# Minibinder variants against a Tyr recombinase domain-containing protein

The starting design is an 89-residue minibinder whose first strand pairs with a strand of its target, a Tyr recombinase domain-containing protein from Eubacteriales.

Target sequence: MISYEKAKMGKQLMKQFIAEGELEKAAFIGLMYQMPIRIGDAIKLRKSDLSGRNVLKIYAKYGKPYTNRHGNPYRITRQLRSLLNSINRDSDFIFTWKKEYYIHLFHIYWGYYHLNDFRCEYLRNEELLECQRRKKQSKPAQRFTVEVKDGKLIFKRVSGT

Starting design: MKNSAILVATENPNPYFPDVVIINLEVRIGDQIFLVPYDLDLDDTKEEIYKGAIEESKMAASEDQLPYLDDLIQFVHEILVEFKEYLLQ

A model of the two together, with the target as the first chain:
């Protein structure tokens, strides 16, 4: 599945841009690889669209929210949330450049992909994973108790029923 | 004063986050309880985890719990670092 390699590249680029102080570039890359968002909607993102934890509430064409197949907002990484909150602290807006700049940025790093093809691939992979999940029983959460004994942490797995 | 926790780890269902484990901590410090969610990236360094532990602990602690915040941050950080090492074995 080529989507994983694109996501791994996106993660590496995001970390690289943060280290270089190119925070708007990092945020743009992060959004493009972490959720199936159109660039025009991504660059209009406001800090007030952040729902606290790792949840983005973004609106598409005609005011419809971006949601997964269950009607829930898409989840982003903690690192991306932290980055989005840190950009342009005196403004509710995050992105300051023209759409054409971000289109160019996308083509530099993902080359021969079109933005709609990338988003369509994301949505296709989400559907495939949902189908696979329906065929298999859900993998149960792993639960641990954590205690301090003699200055050391002890993890004890709890058997689920 | 005893510190303990319950840690619940779940696979991330998003195909773009294969190296991110969804953690939910119920942390006990003395008579205080904190609910600390944490998306643990297995590629993060100890310092990156520490910065995340600060952010998530601040969001988890109520105003009345602020005197425990430093202890919470340190304990959450220790848990996450040690759990990452456990997963990478």
């Amino acid at each position: 599945m080529i989507s994983y390699e694109k996501a791994k590249m996106g993660k590496q680029l995001m970390k690289q841009f943060i280290a270089e102080g190119e925070l708007e570039k990092a945020a743009f890359i992060g959004l493009m690889y972490q959720m199936p968002i159109r660039i025009g909607d991504a660059i209009k993102l406001r800090k007030s669209d952040l729902s606290g934890r790792n949840v983005l509430k973004i609106y598409a064409k005609y005011g419809k929210p971006y949601t997964n197949r269950h009607g829930n907002p898409y989840r982003i990484t903690r690192q991306l949330r932290s980055l989005l909150n840190s950009i342009n602290r005196d403004s509710d807006f995050i992105f300051t450049w023209k759409k054409e700049y971000y289109i160019h940025l996308f083509h530099i790093y993902w080359g021969y992909y079109h933005l709609n093809d990338f988003r369509c691939e994301y949505l296709r992979n989400e559907e495939l994973l949902e189908c696979q999940r329906r065929k298999k029983q859900s993998k149960p959460a792993q639960r641990f108790t954590v205690e301090v004994k003699d200055g050391k942490l002890i993890f004890k797995r709890v058997s689920g029923t | 004063m005893k510190n303990s926790a319950i840690l619940v780890a779940t696979e991330n269902p998003n195909p773009y986050f294969p190296d991110v484990v969804i953690i939910n901590l119920e942390v006990r410090i003395g008579d205080q309880i904190f609910l600390v969610p944490y998306d643990l990236d297995l590629d993060d360094t100890k310092e990156e985890i520490y910065k995340g532990a600060i952010e998530e602990s601040k969001m988890a602690a109520s105003e009345d719990q602020l005197p425990y915040l430093d202890d919470l941050i340190q304990f959450v950080h220790e848990i996450l670092v040690e759990f990452k090492e456990y997963l990478l074995q």

The binder's second helix covers target Phe144, Val146, Leu153 and Phe155. Its loop at positions 14–18 lies against target Gln34 and Tyr122, while acidic side chains from strand 3 through helix 1 face target lysines and arginines.

All structures and effects here come from computation, not experiment. Below, residues belong to the binder unless marked as the target's.

## p.Asp39Glu/p.Gly52Arg

Asp39, in strand 3, hydrogen-bonds to target Asn54 and forms a salt bridge with target Arg75. Gly52, in helix 1, grazes target Arg78. All told, the variant is predicted to bind far more weakly than the start, which is kept. It finds no reliable placement, so there are no new contacts to inspect. A longer acid may fit poorly, or the added arginine may repel target Arg78.

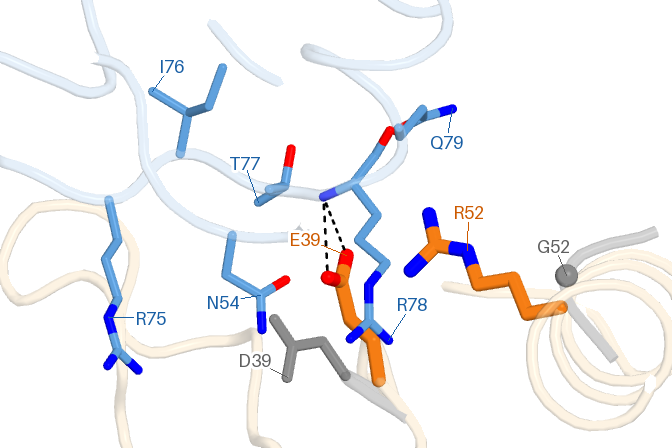
p.Asp39Glu/p.Gly52Arg near target Asn54, Arg75 and Arg78, with old side chains gray, new ones orange and target residues blue. The close-ups each come from a single predicted structure, whose polar contacts are dashed; a bond that most other predictions lack is treated as absent in the text.

## p.Phe17Leu/p.Glu78Arg

Loop residue Phe17 rests against target Gln34, Ile76 and Thr77, and Glu78, in helix 2, against target Leu153. The pair leaves the design a far stronger predicted binder, and it becomes the best design so far. Both positions keep their partners, while Arg78 adds a hydrogen bond to the backbone of target Gly151. Asn14 and Pro15 now pack against target Tyr122, suggesting that the smaller leucine lets the loop settle, though either mutation could drive the gain.

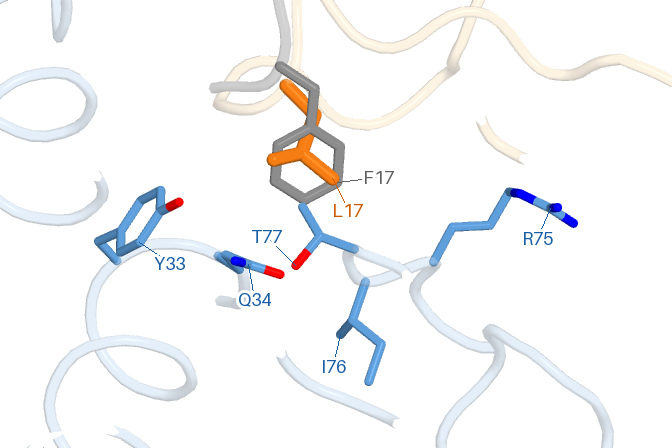
p.Phe17Leu beside target Gln34, Ile76 and Thr77.

## p.Leu7Val/p.Tyr86Phe

Leu7, in strand 1, pairs with and leans on target Phe144. Tyr86, in helix 2, touches target Phe144 and Phe155. Built from the best design so far, the variant is modelled as neither stronger nor weaker, and is set aside. Val7 keeps the backbone pairing but packs against target Phe155 instead, and Phe86 retains both aromatic neighbours. The tyrosine hydroxyl appears dispensable.

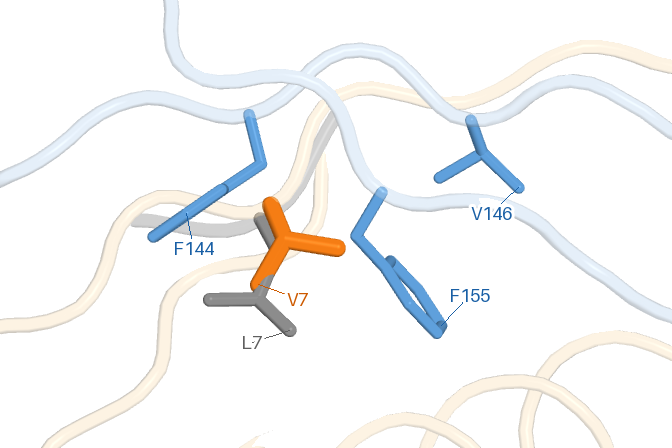
p.Leu7Val with target Phe144, Val146 and Phe155.

## p.Asn14Phe/p.Phe83Met

Asn14 hydrogen-bonds to target Tyr122 and the backbone of target Gln34 and Arg75. Phe83, in helix 2, meets target Phe144 and Phe155. If these mutations are introduced, binding is expected to weaken, so neither is kept. Met83 holds the same partners, but Phe14 only rests against target Arg75. Losing the amide's hydrogen bonds is a plausible cause.

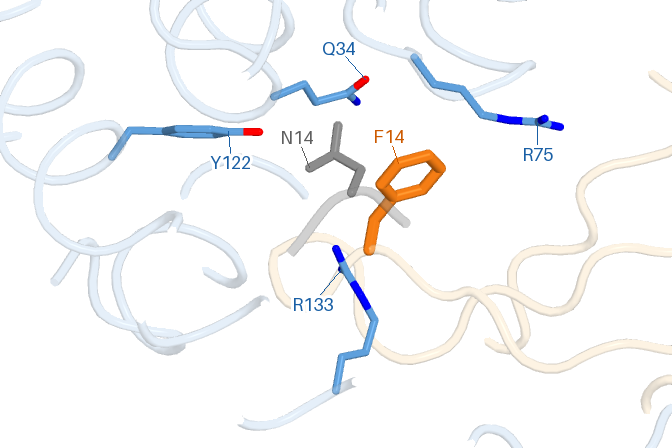
p.Asn14Phe among target Gln34, Arg75 and Tyr122.

## p.Ile6Val/p.Leu17Asn

Ile6, in strand 1, lies against target Arg143, and Leu17 against target Gln34, Ile76 and Thr77. The variant's predicted affinity decreases, and it is dropped. Val6 keeps its contact, whereas Asn17 loses target Ile76 and the neighbouring loop packs less fully. A polar amide probably suits that hydrophobic neighbour poorly.

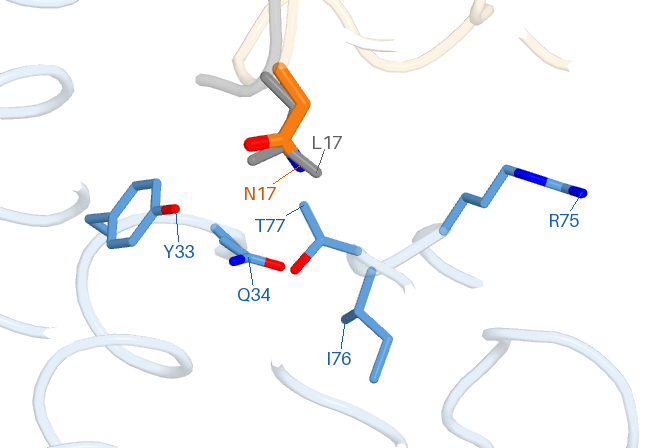
p.Leu17Asn facing target Gln34, Ile76 and Thr77.

## p.Leu17Val/p.Glu56Leu

Leu17 again starts beside target Ile76, while Glu56, in helix 1, forms salt bridges with target Arg53 and Arg81. The result is a predicted affinity loss, and the best design so far stands. Val17 no longer reaches target Ile76, and uncharged Leu56 only skims target Arg78 and Ser82. Shorter reach and lost charge pairing may both contribute.

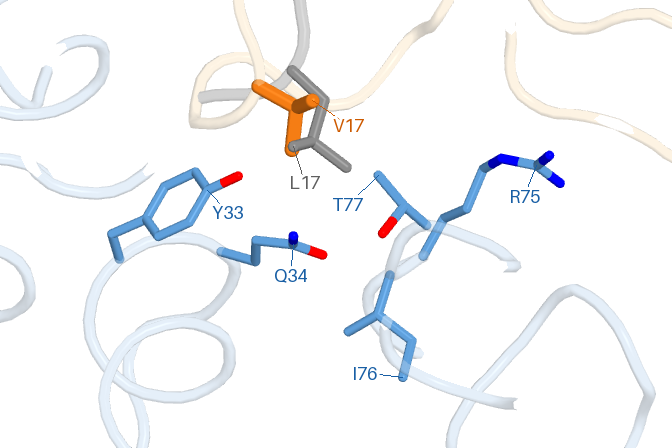
p.Leu17Val near target Gln34, Ile76 and Thr77.

## p.Asn3Gln/p.Tyr16Phe

Asn3, near the N-terminus, brushes target Val148. Tyr16 touches target Ser3, Lys6 and Tyr122, with hydrogen-bond partners including target Glu121 and Asn125. All told, the variant binds about the same in the prediction and is not adopted. Gln3 stays peripheral, and Phe16 lies against target Tyr122, Asn125, Glu126 and Leu129. New packing may offset the missing hydrogen bonds.

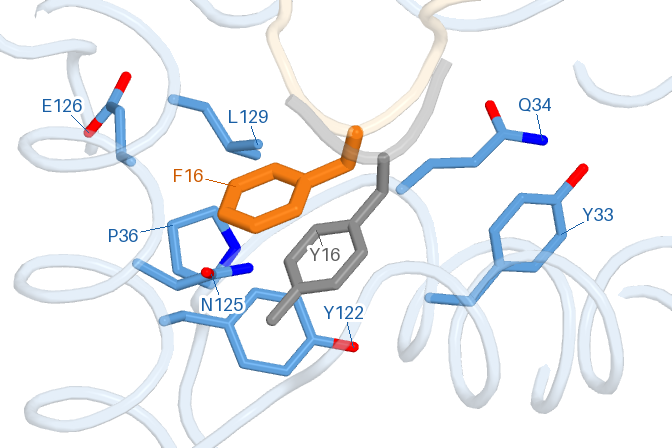
p.Tyr16Phe with target Tyr122, Asn125, Glu126 and Leu129.

## p.Tyr16Leu/p.Met59Lys

Tyr16 spans target Lys6 and Tyr122, while Met59, in helix 1, contacts target Arg53. These mutations leave an equally good predicted binder and are not carried forward. Leu16 touches target Gln34 and Tyr122, and Lys59 puts a positive charge near target Arg53. A new backbone hydrogen bond from Asn14 to target Arg133 may compensate, but the contacts do not clearly explain the tolerance.

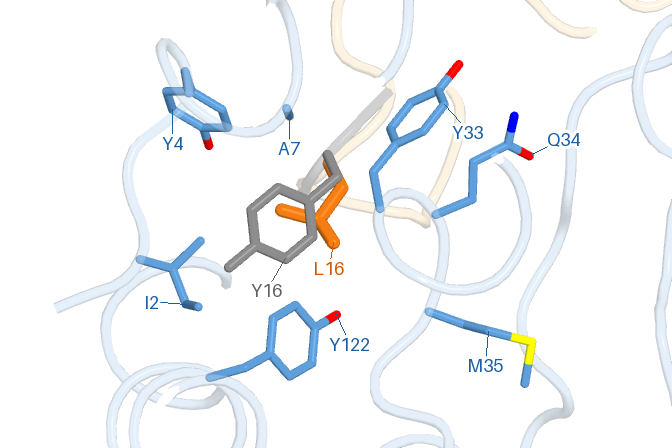
p.Tyr16Leu beside target Gln34 and Tyr122.

## p.Ala5Tyr/p.Phe75Tyr

Ala5, in strand 1, pairs with target Val146, and Phe75, in helix 2, covers target Leu153. Made from the best design so far, this variant is the weaker predicted binder and is discarded. Tyr5 preserves the pairing, but Tyr75 has no lasting contact and Ile79 loses target Val146. Extra bulk or a new hydroxyl may ease the helix off this hydrophobic surface.

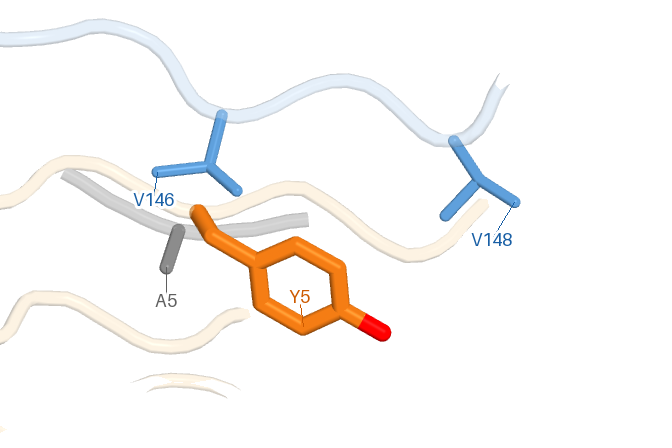
p.Ala5Tyr next to target Val146 and Val148.

## p.Thr10Glu/p.Glu82Asp

Thr10, in strand 1, scarcely reaches target Ala141. Glu82, in helix 2, lies along target Leu153 and Phe155. With both mutations introduced, binding is expected to stay about the same, and neither is retained. Glu10 packs against target Ala141 and Asp82 keeps its partners, but Asp44 and Glu48 lose salt bridges to target Lys15. Small effects may cancel.

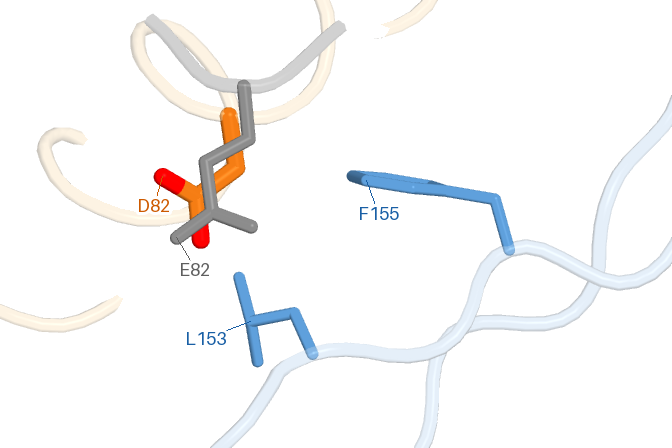
p.Glu82Asp alongside target Leu153 and Phe155.

## p.Tyr16Glu/p.Asp44Gln

Tyr16 hydrogen-bonds to target Glu121 and Asn125, and loop residue Asp44 pairs with target Lys15. The variant's computed affinity is maintained, leaving the best design so far unchanged. Glu16 forms a salt bridge with target Lys6 and packs against target Ala7, Tyr33 and Tyr122, perhaps making up for the lost bonds. Gln44 has no stable partner, suggesting that its former salt bridge matters little.

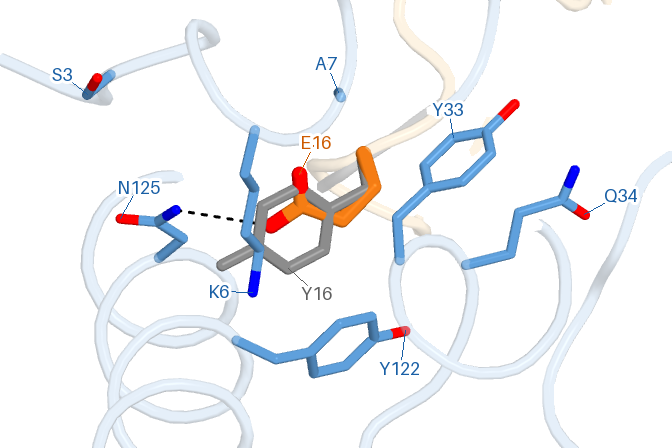
p.Tyr16Glu among target Lys6, Ala7, Tyr33 and Tyr122.

## p.Asp39Glu/p.Glu56Lys

Asp39 pairs with target Arg75, and Glu56 with target Arg53 and Arg81. The outcome is a large predicted affinity loss, and the variant is rejected. No dependable binding arrangement emerges. Lys56 is probably repelled by the arginines. Both variants containing Glu39 fare badly, which makes it suspect, but each also adds a positive charge facing this basic patch.

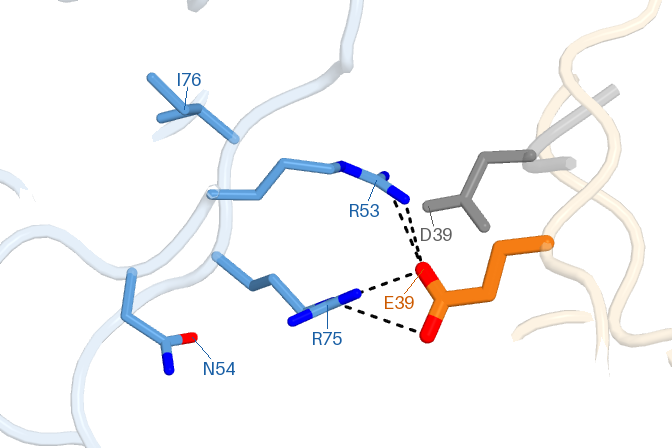
p.Asp39Glu near target Arg53, Asn54 and Arg75.

## p.Tyr16Glu/p.Tyr38Glu

Tyr16 sits against target Lys6 and Tyr122, and Tyr38, in strand 3, against target Arg78. Overall, the variant is predicted to bind no differently and is passed over. Glu16 again forms a salt bridge with target Lys6, and Glu38 forms one with target Arg78. These may merely repay the loss of the tyrosines and the cost of stripping water from the charges.

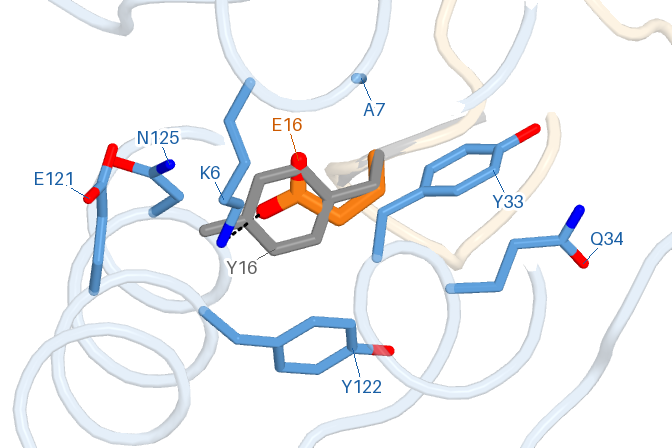
p.Tyr16Glu with target Lys6, Tyr33 and Tyr122.

## p.Asn3Asp/p.Thr10Asp

Asn3 and Thr10 make only glancing contact with target Val148 and Ala141, respectively. The pair leaves the design a stronger predicted binder, and it becomes the best design so far. Asp3 remains peripheral, Asp10 packs against target Ala141, and Glu11 now rests on target Arg133, although bonds to target Asn54 and Lys15 disappear. Added negative charge may suit this basic surface, but neither mutation is tested alone.

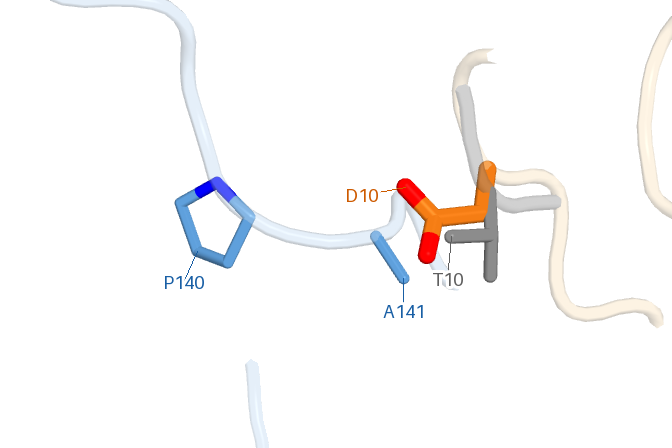
p.Thr10Asp beside target Pro140 and Ala141.

## p.Asp43Leu/p.Tyr86Asn

Loop residue Asp43 forms a salt bridge with target Lys11, and Tyr86 leans on target Phe144. Built on the updated design, the variant is modelled as the weaker binder and is dropped. Leu43 hardly meets target Lys11, Asp41 loses its own bridge to that lysine, and Asn86 has no persistent contact. Asp19 picks up the lysine, apparently without offsetting the lost charge pairing and aromatic packing.

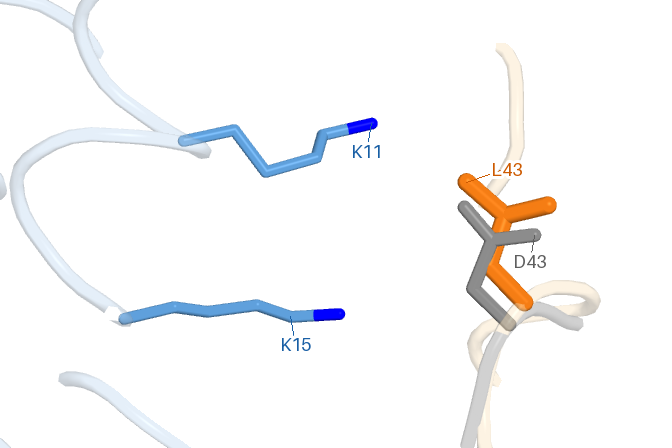
p.Asp43Leu near target Lys11 and Lys15.

## p.Tyr16Asn/p.Asp43Tyr

Tyr16 hydrogen-bonds to target Glu121 and Asn125, while Asp43 pairs with target Lys11. If both are replaced, binding is predicted to weaken, so the originals stay. Asn16 touches target Ala7 and Tyr122 and bonds to the backbone of target Tyr33. Tyr43 only grazes the lysine. Since position 16 tolerates other replacements, losing the acid at 43 seems the likelier cause.

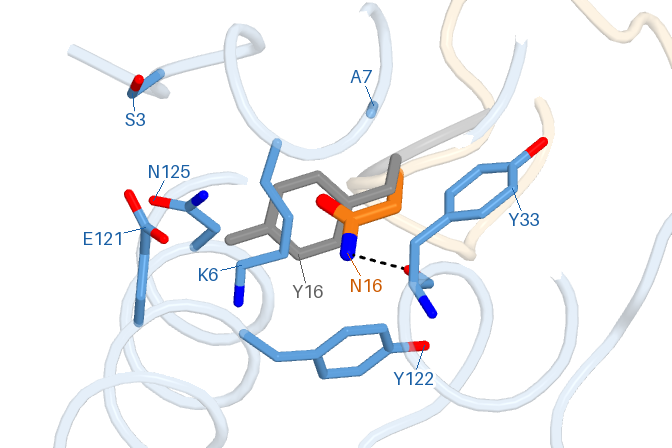
p.Tyr16Asn among target Ala7, Tyr33 and Tyr122.

## p.Asn12Gln/p.Pro18Met

In the loop, Asn12 bonds through its backbone to target Arg133, and Pro18 rests on target Tyr4. The variant's computed affinity decreases, and it is set aside. Both contacts persist, and Met18 even adds target Leu129, so these contacts do not explain the decline. Proline's rigidity may help hold the loop in shape.

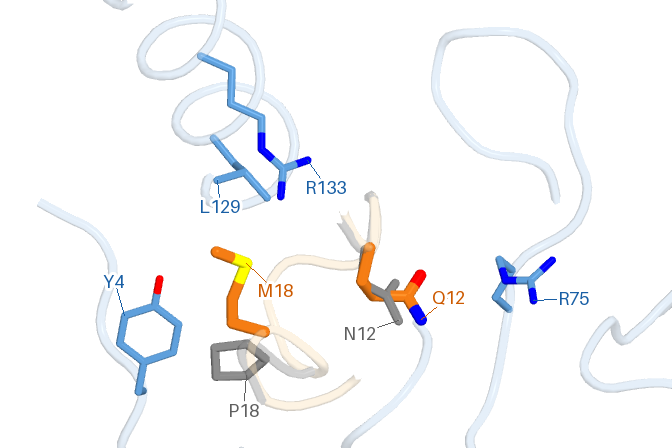
p.Asn12Gln/p.Pro18Met with target Tyr4, Leu129 and Arg133.

## p.Lys2Arg/p.Leu17Met

Lys2 lightly brushes target Val148, and Leu17 contacts target Gln34, Ile76 and Thr77. This variant gives a large predicted affinity loss and is not kept. Both new residues retain those partners, but Glu11 loses its salt bridge with target Arg133, and Tyr16 loses target Lys6. Flexible, unbranched methionine may seat the loop differently, though the size of the loss remains unexplained.

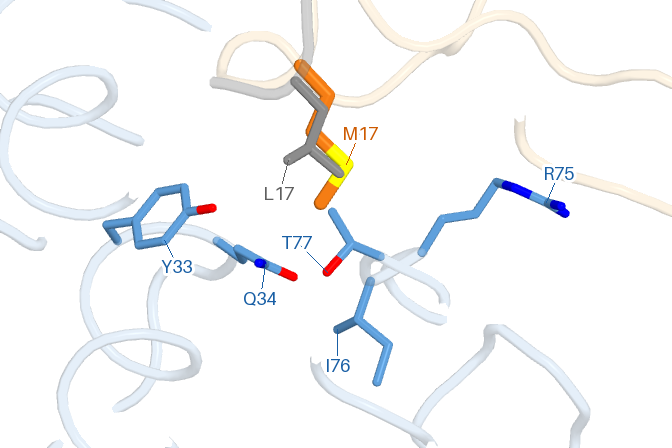
p.Leu17Met facing target Gln34, Ile76 and Thr77.

## The resulting design and what the target favors

The best design overall is p.Asn3Asp/p.Thr10Asp/p.Phe17Leu/p.Glu78Arg. It is predicted to bind far more strongly than the start, with a confidently modelled interface.

Final sequence: MKDSAILVADENPNPYLPDVVIINLEVRIGDQIFLVPYDLDLDDTKEEIYKGAIEESKMAASEDQLPYLDDLIQFVHRILVEFKEYLLQ

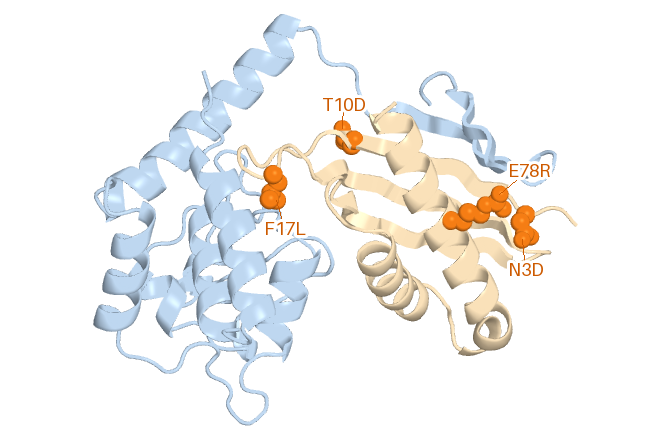
The whole final complex, with the target pale blue, the binder pale orange and side chains that differ from the start as orange spheres.

Because every variant changes two residues, preferences at single positions are inferences. The predictions favor backbone pairing through positions 5, 7 and 9, supported by Phe75, Ile79, Phe83 and an aromatic ring at 86 over the target's hydrophobic strands. Arg78 adds a hydrogen bond at the edge.

In the loop, they favor a hydrogen-bonding asparagine at 14, leucine at 17 and proline at 18, while position 16 accepts aromatic, aliphatic or acidic side chains. Toward the target's basic residues, they favor Asp39, Asp43 and Glu56, with aspartates at 3 and 10 helping as a pair.

They argue against positive charge at 52 or 56, lengthening Asp39, removing the acid at 43 or 56, placing tyrosines at both 5 and 75, and exchanging Leu17 for a shorter, polar, aromatic or more flexible side chain.